The site on this bacterial VapC45 PIN-like domain protein poses a problem of mixed chemistry. Nonpolar proline, alanine and methionine lie among glutamines, charged side chains and exposed backbone, so a binder has to cover greasy surface while accommodating groups that would otherwise hydrogen-bond to water.

Target sequence: MKKLLFDENISQRLVEFVNRESRLVEMAHIRQRGWSGLPDNQWIPKATQQGFVIVTGDRNETTRGYTTADLKAMGARVILLGQFWDHLGRWERAKWLVNHIEAIVNLANGMPNGTVYLVNKRGKHRAL

Starting nanobody (VHH): EVQLVESGGGLVQAGGSLRLSCVASGITISNSIVAWYRQPPGNERDWVATIVGDFINYADSVKGRFTVSRDNAKNTLYLQMNSLEPEDTATYYCWDSKGSIWGQGTLVTVSS

In silico complex, binder last:
């Protein structure tokens, strides 16, 4: 069973609630781990070495950081929530995550190293 | 001009070892993401191992048997392959993030 690491774009309290109540897999948050201040080239390889699949709403393809190709080359496993996530309020994000967490866990359990998936509002995925 | 040149491939019996090299020119690999991939005959290219900063990550299938290292003075990435199995038969490629480029590959054949 893979374990999940959620980044800053996803509420820490929401992650803690889902982790405690769903009891599906270990779910951690980047802030809980004390990694919030680390650059991507430090925390992503570290999370990868620890067996995490990363779940994030931050689609870093346009940032000064790392591209999708870079994430794959790090051997990372990343689940990106699509643009719909940016448009949801706090309550809608909570409902969405609760409704789709089983699908996210199932996706994560099948991910090889160096895989990046984009997940849409319906919980469907495609490889990037 | 940026180039990656792989070498060190060959025929080896199961249980044997090989060391692959990837020499980079036109870029400095010490501060990039550098990775080994392999493509088994008739199959897709698979990720093998990566160096990024101080971190080294391996695919589960090679962990404990393969070791990646970097010699910054020679601008060279290495893959030490031990306890080779027939399933490791593939063309091995290096990849570098700065150039977004592949090498030409070096063939490794592991016989029973």

Every structure and outcome described here is a model's prediction, and none was tested by experiment. Numbering is sequential along each chain and follows no antibody scheme.

The starting nanobody met this largely helical surface with all three binding loops (CDR1, CDR2 and CDR3) and its framework residue Trp47. Each trial made two swaps in the parent, meaning the best binder design up to that point.

## Trial 1: Ile33 and Phe55

Isoleucine 33 went to tyrosine and phenylalanine 55 to isoleucine. The binder's Ile33, in CDR1, had rested against target Tyr66, Asp70, Ala73 and Met74, and its Phe55, in CDR2, against target Gln42, Pro45 and Lys46. In our computational screen, these swaps were predicted to weaken binding greatly. No reliable pose emerged. Tyrosine may have crowded one patch while isoleucine underfilled the other.

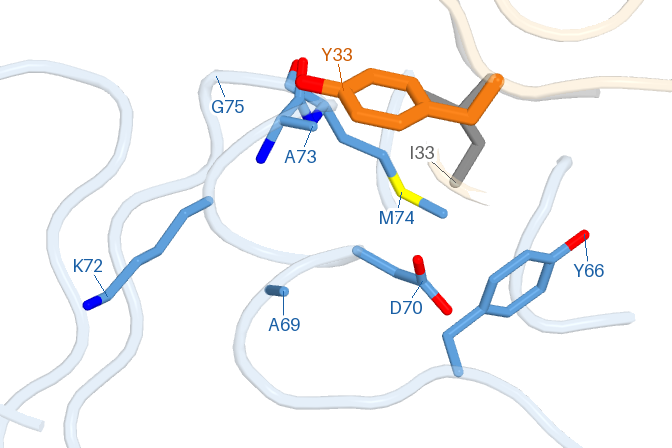
Isoleucine 33 to tyrosine, overlaid on the parent's pose near target Tyr66, Asp70, Ala73 and Met74, with the old side chain gray, the new orange and target residues blue. In every panel, a dashed line is a polar contact in that particular model; the text counts only contacts that most of the models share.

## Trial 2: Asn31 and Ile56

Asparagine 31 in CDR1, which had no steady contact, went to glycine. Isoleucine 56 in CDR2, whose backbone hydrogen-bonded to target Gln49, went to leucine. Modelled binding showed rough parity with the parent, which was kept. Glycine made no lasting contact either, and the hydrogen bond survived, probably because it needed only the main chain.

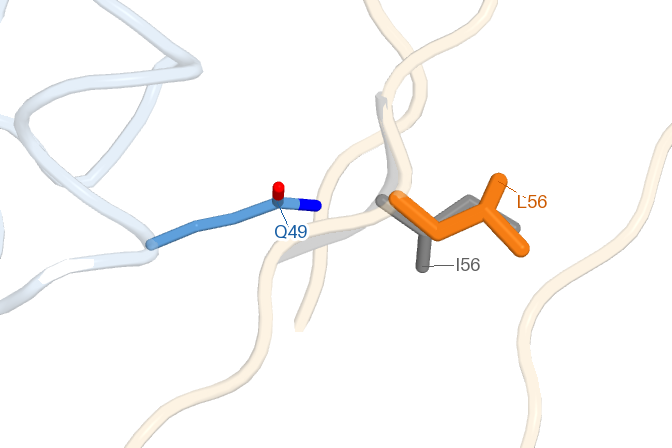
Isoleucine 56 to leucine, beside target Gln49.

## Trial 3: Ile33 and Trp95

Isoleucine 33, whose neighbors included target Asp70 and Met74, went to arginine. Tryptophan 95 in CDR3, which had covered target Ala69 and Ala73, went to leucine. Computed binding strength seemed far lower than the parent's, and the nanobody could not be placed with confidence. Burying a charge or losing the broad ring could each have been responsible.

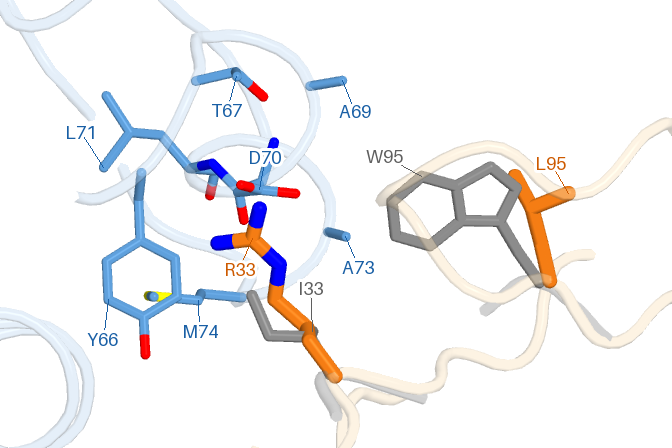
Isoleucine 33 to arginine and tryptophan 95 to leucine, overlaid on the parent's pose near target Ala69, Asp70 and Ala73.

## Trial 4: Val52 and Phe55

In CDR2, valine 52 went to isoleucine and phenylalanine 55 to aspartate. Both had touched target Pro45, and the valine also reached target Met74. The pair was predicted to weaken binding sharply, leaving no dependable pose. Aspartate is costly to strip of water and was plausibly a poor cover for a proline ring.

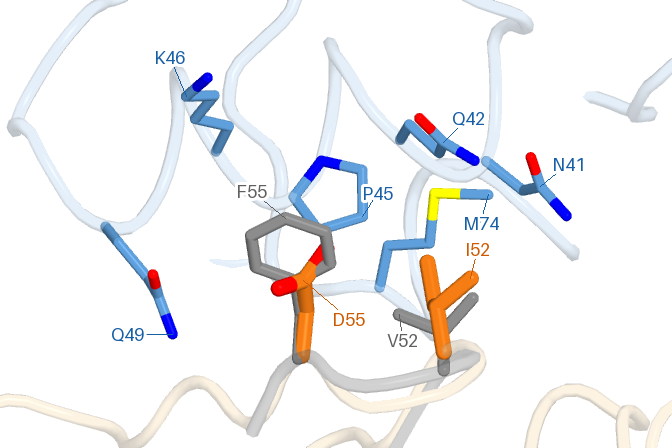
Valine 52 to isoleucine and phenylalanine 55 to aspartate, overlaid on the parent's pose near target Pro45, Lys46 and Met74.

## Trial 5: Ile33 and Asn57

Isoleucine 33 went to threonine, and asparagine 57 in CDR2 to isoleucine. The former had packed against target Met74, while the latter hydrogen-bonded to that residue's backbone and touched target Gln49. The computed result was a large loss in binding, with no trustworthy pose. Threonine offers less nonpolar surface and isoleucine's side chain cannot hydrogen-bond, so either may have contributed.

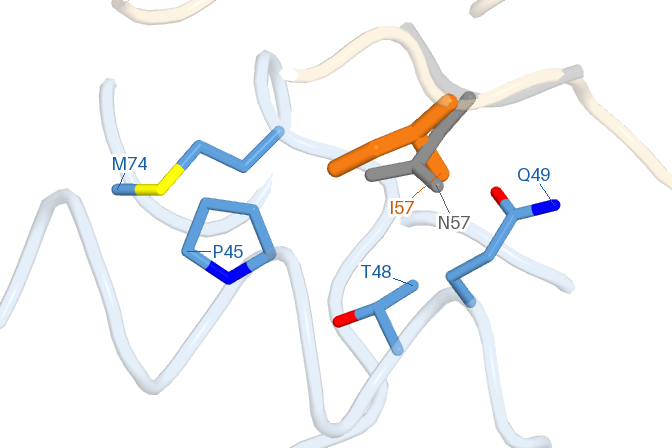
Asparagine 57 to isoleucine, near target Pro45, Thr48, Gln49 and Met74.

## Trial 6: Thr50 and Asn57

Threonine 50 went to tyrosine and asparagine 57 to phenylalanine. These CDR2 residues had hydrogen-bonded to the target backbone at Ala73 and Met74, respectively. Predicted affinity fell far below the parent's, and no convincing complex formed. The rings probably needed more room than the short polar groups they replaced.

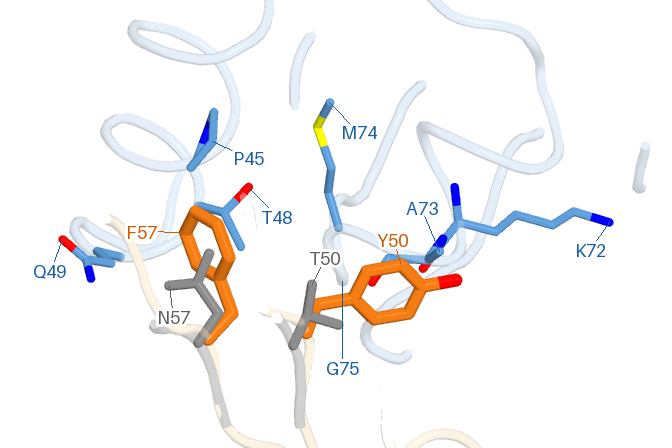
Threonine 50 to tyrosine and asparagine 57 to phenylalanine, overlaid on the parent's pose near target Gln49, Ala73 and Met74.

## Trial 7: Ile33 and Asn57

Isoleucine 33 went to leucine and asparagine 57 to glutamine, altering two partners of target Met74. The screen predicted much weaker binding and left the pose uncertain. Both swaps preserved chemical class, which suggests that branching or length mattered at one position at least.

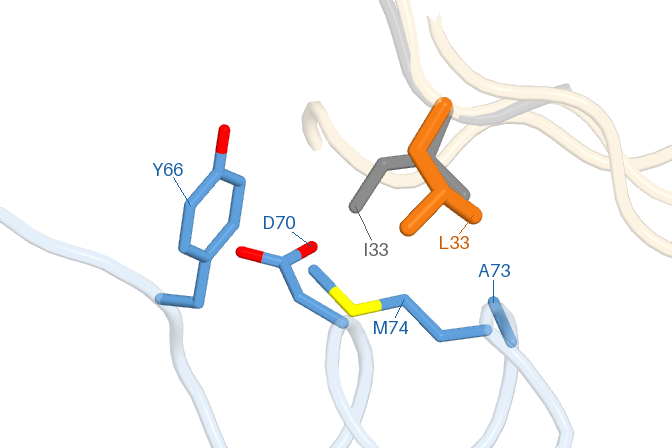
Isoleucine 33 to leucine, overlaid on the parent's pose near target Tyr66, Asp70, Ala73 and Met74.

## Trial 8: Asp54 and Ile56

Aspartate 54, a CDR2 residue with no stable contact, went to glycine, and isoleucine 56, the backbone partner of target Gln49, to threonine. Modelled binding showed a loss relative to the parent. The hydrogen bond persisted and glycine gained no partner, so the contacts did not explain it. A looser loop is one possibility.

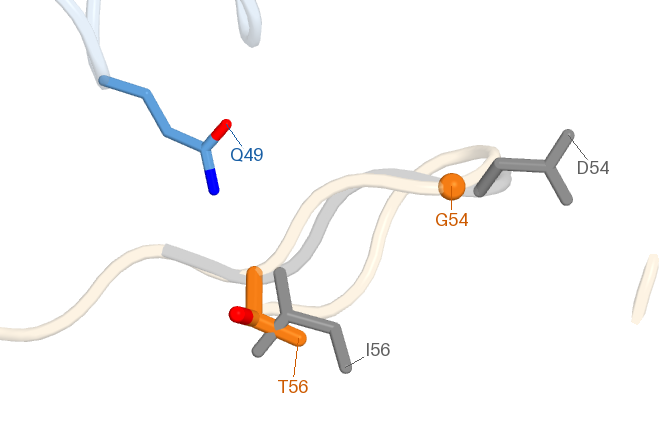
Aspartate 54 to glycine and isoleucine 56 to threonine, with target Gln49.

## Trial 9: Val34 and Gly53

Valine 34 in CDR1 went to serine and glycine 53 in CDR2 to leucine. Neither had touched the target consistently. Computed binding strength seemed higher than the parent's, and this variant became the parent.

The leucine lay against target Asn41 and Gln42, while the serine found no steady partner. Binder Ala35 also gained contact with target Ala73, and binder Trp95 with target Asp70. Leucine plausibly widened the interface, since even polar side chains offer carbon atoms to pack against, but neither swap was tried alone.

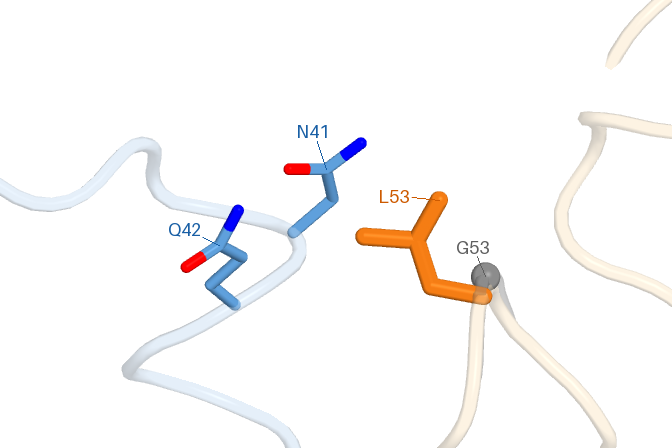
Glycine 53 to leucine, beside target Asn41 and Gln42.

## Trial 10: Ile33 and Thr50

Isoleucine 33 went to histidine and threonine 50 to methionine. Both had rested on target Ala73 and Met74. These swaps were predicted to weaken binding severely, and no credible pose remained. Histidine may have been too polar for this patch, and methionine could not have replaced threonine's hydroxyl.

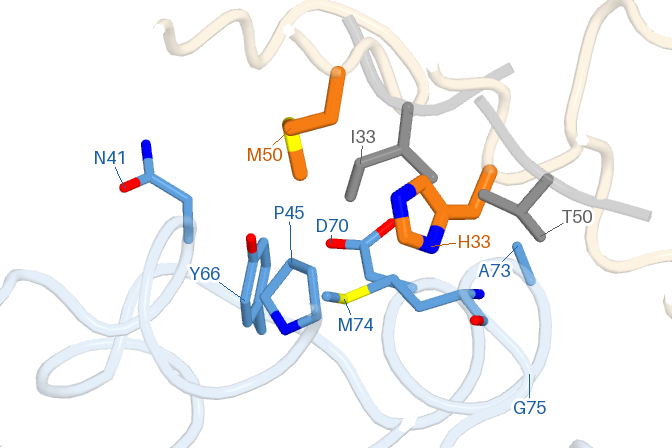
Isoleucine 33 to histidine and threonine 50 to methionine, near target Tyr66, Ala73 and Met74.

## Trial 11: Val52 and Ile56

Valine 52, by now packed only against target Pro45, went to leucine. Isoleucine 56, backbone-bonded to target Gln49, went to phenylalanine. The predicted result was a large loss in binding.

The leucine merely grazed target Asn41, Pro45, Tyr66 and Met74, and the Gln49 bond gave way to a faint contact. Binder Phe55 left target Gln42 and Lys46 for Thr48 and Met74, binder Leu53 lost target Asn41, and binder Asn57 bonded to the backbone of target Met74. The added bulk appeared to have displaced CDR2.

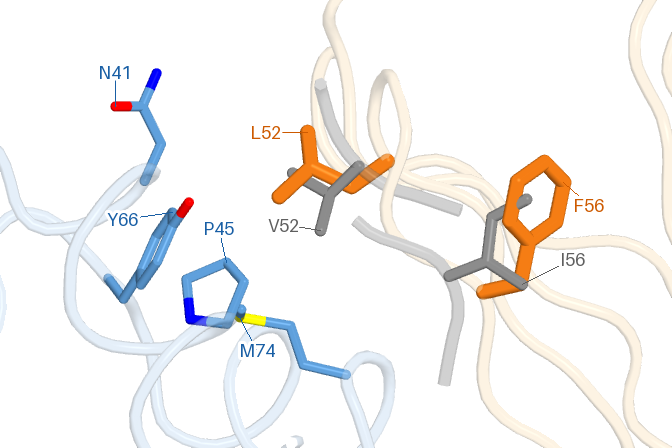
Valine 52 to leucine and isoleucine 56 to phenylalanine, with target Asn41, Pro45, Tyr66 and Met74.

## Trial 12: Ser30 and Asp54

Serine 30 in CDR1 went to lysine and aspartate 54 to glutamate. Neither had a regular partner on the target. Expected binding strength was higher than the parent's, and both swaps were carried forward. Neither new residue made steady contact, and binder Ala35 lost target Ala73, so the contacts left the gain unexplained.

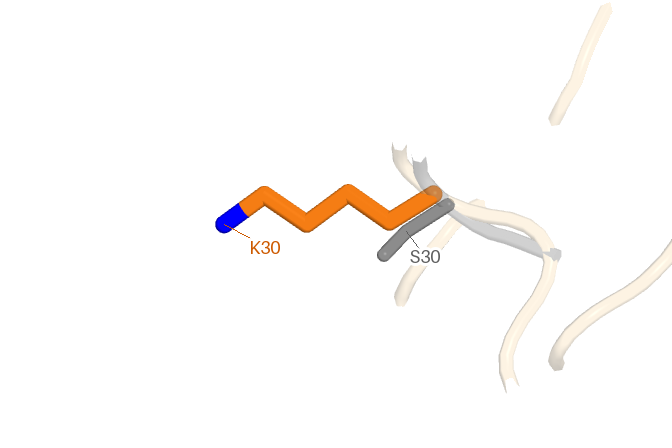
Serine 30 to lysine, with no target residue close enough to draw.

## Trial 13: Phe55 and Asn57

Phenylalanine 55, on target Gln42, Pro45 and Lys46, went to histidine. Asparagine 57, which now hydrogen-bonded to the backbone of target Pro45 and Gln49 and touched target Thr48, went to methionine. The screen predicted far weaker binding.

Histidine hydrogen-bonded to target Gln42 and kept the other two contacts. Methionine lay against target Pro45, Thr48, Gln49 and Met74 without the backbone bonds. The new interactions apparently could not repay the loss of those bonds, of the more hydrophobic ring, or of both.

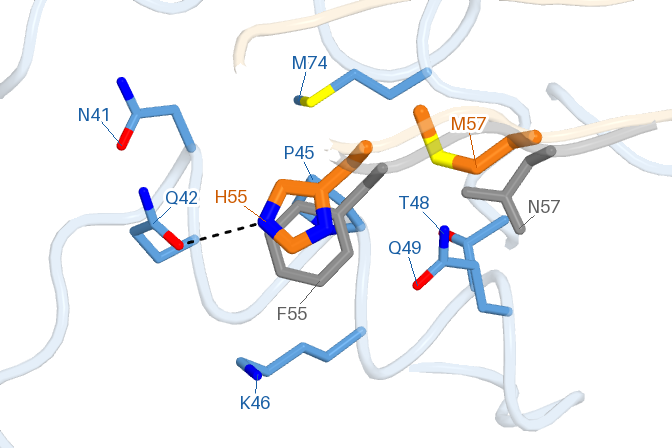
Phenylalanine 55 to histidine and asparagine 57 to methionine, near target Gln42, Pro45 and Gln49.

## Trial 14: Thr50 and Phe55

Threonine 50, bonded to the backbone of target Ala73, went to aspartate, and phenylalanine 55, over target Pro45, to isoleucine. Modelled binding suffered a heavy loss, with no reliable placement. A charged aspartate cannot donate a hydrogen bond as threonine can, and removing the aromatic ring may have added to the cost.

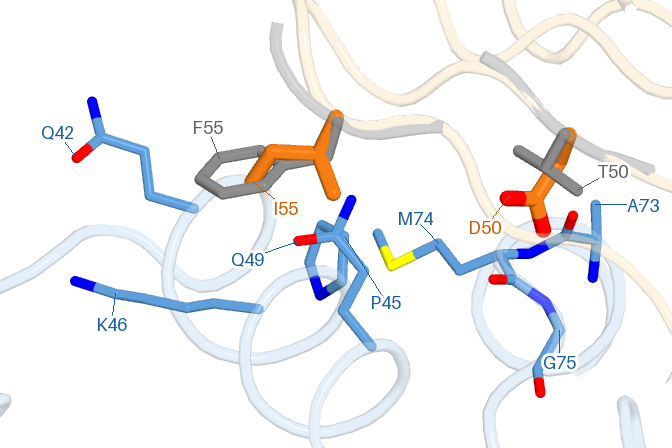
Threonine 50 to aspartate and phenylalanine 55 to isoleucine, overlaid on the parent's pose near target Pro45, Ala73 and Met74.

## Trial 15: Val52 and Phe55

Valine 52 went to alanine and phenylalanine 55 to tyrosine, changing two residues that covered target Pro45. Computed affinity seemed much lower than the parent's, and the pose was unresolved. Alanine may have left a gap, or tyrosine's hydroxyl may have lacked room.

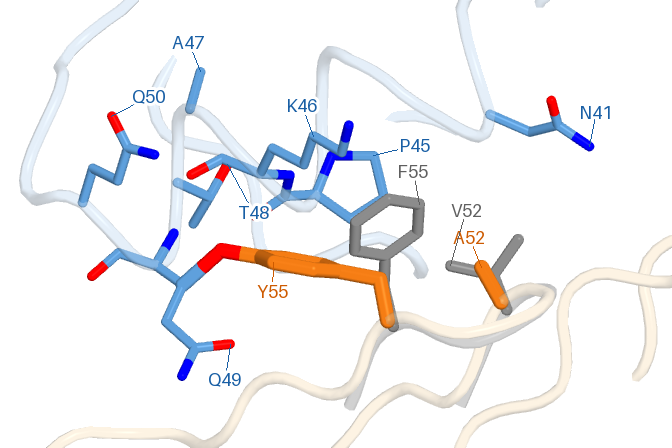
Valine 52 to alanine and phenylalanine 55 to tyrosine, near target Pro45, Lys46 and Gln49.

## Trial 16: Ala59 and Trp95

Alanine 59 in CDR2, which had just brushed target Asn113, went to leucine. Tryptophan 95, spread over target Ala69, Asp70 and Ala73, went to arginine. The swaps were predicted to weaken binding greatly, and no firm pose was found. Despite the nearby aspartate, this patch may have suited a flat ring better than a positive charge, though leucine's bulk could also have interfered.

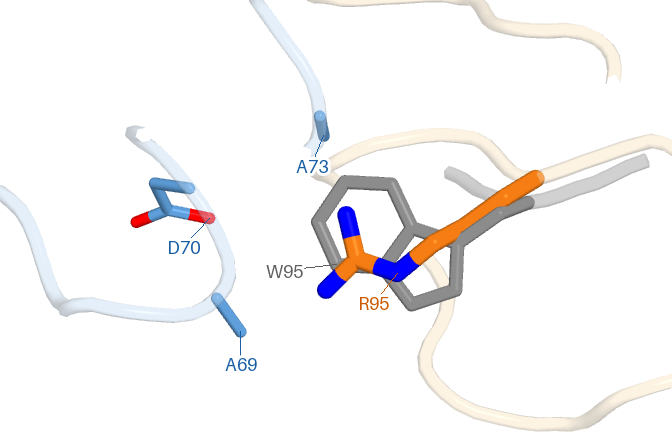
Tryptophan 95 to arginine, beside target Ala69, Asp70 and Ala73.

## Trial 17: Ile33 and Asn57

Isoleucine 33, against target Tyr66, Asp70, Ala73 and Met74, went to leucine. Asparagine 57, bonded to the backbone of target Pro45 and Gln49, went to histidine. The computed result was a steep loss in binding, without a dependable pose. Leucine was shared with trial 7 and might explain both results, but the asparagine was also replaced each time.

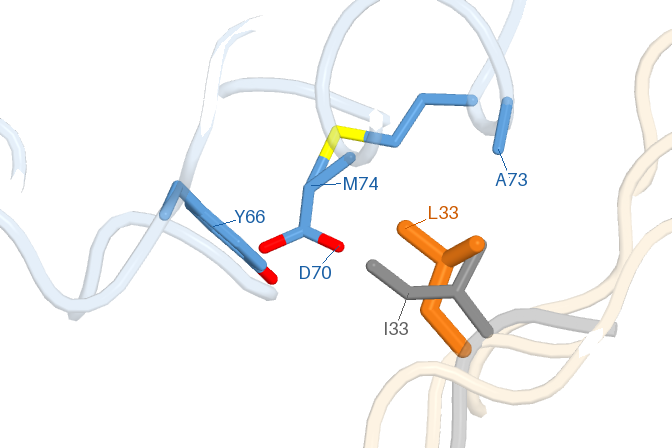
Isoleucine 33 to leucine, among target Tyr66, Asp70, Ala73 and Met74.

## Trial 18: Phe55 and Ile56

Phenylalanine 55, across target Gln42, Pro45 and Lys46, went to asparagine, and isoleucine 56, backbone-bonded to target Gln49, to threonine. Predicted binding strength was lower than the parent's.

The backbone bond held, but asparagine touched only target Pro45. Binder Val52 gained target Asn41, while binder Trp47 lost its packing against target Ala73 and Met74, and binder Trp95 lost target Ala69. A smaller side chain at position 55 may have let the whole nanobody shift.

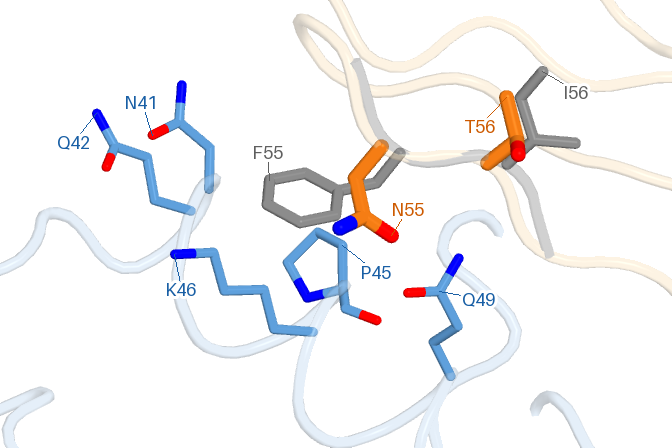
Phenylalanine 55 to asparagine and isoleucine 56 to threonine, near target Gln42, Pro45, Lys46 and Gln49.

## The resulting design and what the site favors

The best design came from trial 12. It combined valine 34 to serine and glycine 53 to leucine with serine 30 to lysine and aspartate 54 to glutamate. It was predicted to bind far better than the start, although confidence in its modelled interface was only moderate.

Final sequence: EVQLVESGGGLVQAGGSLRLSCVASGITIKNSISAWYRQPPGNERDWVATIVLEFINYADSVKGRFTVSRDNAKNTLYLQMNSLEPEDTATYYCWDSKGSIWGQGTLVTVSS

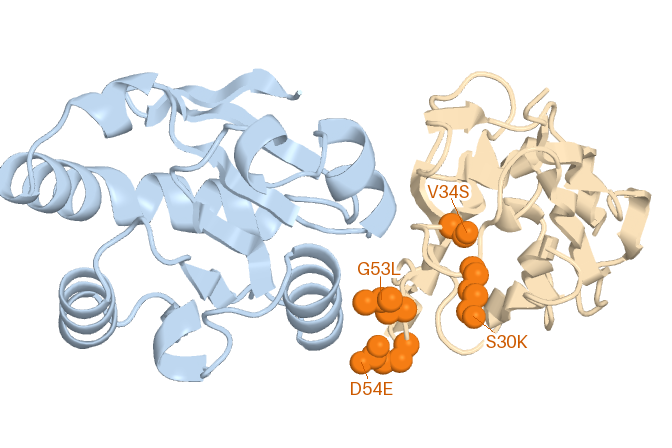
The whole final complex, with the target pale blue, the binder pale orange and the side chains that differ from the start as orange spheres.

Around target Ala73 and Met74, the predictions favored close nonpolar packing combined with hydrogen bonds to backbone. The binder supplied the packing through a branched Ile33, a small Thr50 and the broad rings of Trp47 and Trp95. Its Tyr37, Trp47 and Thr50 all bonded to the backbone of target Ala73, though the first two were never varied.

Along the target helix from Asn41 to Gln49, they favored a binder with a compact Val52, a nonpolar Leu53, an aromatic Phe55 and a short amide, Asn57, able to bond to target backbone. Binder position 56 bonded through its own main chain and accepted isoleucine or leucine.

Because swaps came in pairs, these individual preferences remain inferences. Still, every variant that altered binder position 33, 50, 52, 55, 57 or 95 fared worse, even with conservative swaps, whereas both gains came from positions that had no steady contact beforehand. The predictions therefore favor keeping that core's shape, avoiding new charge or bulk within it, and exploring its rim.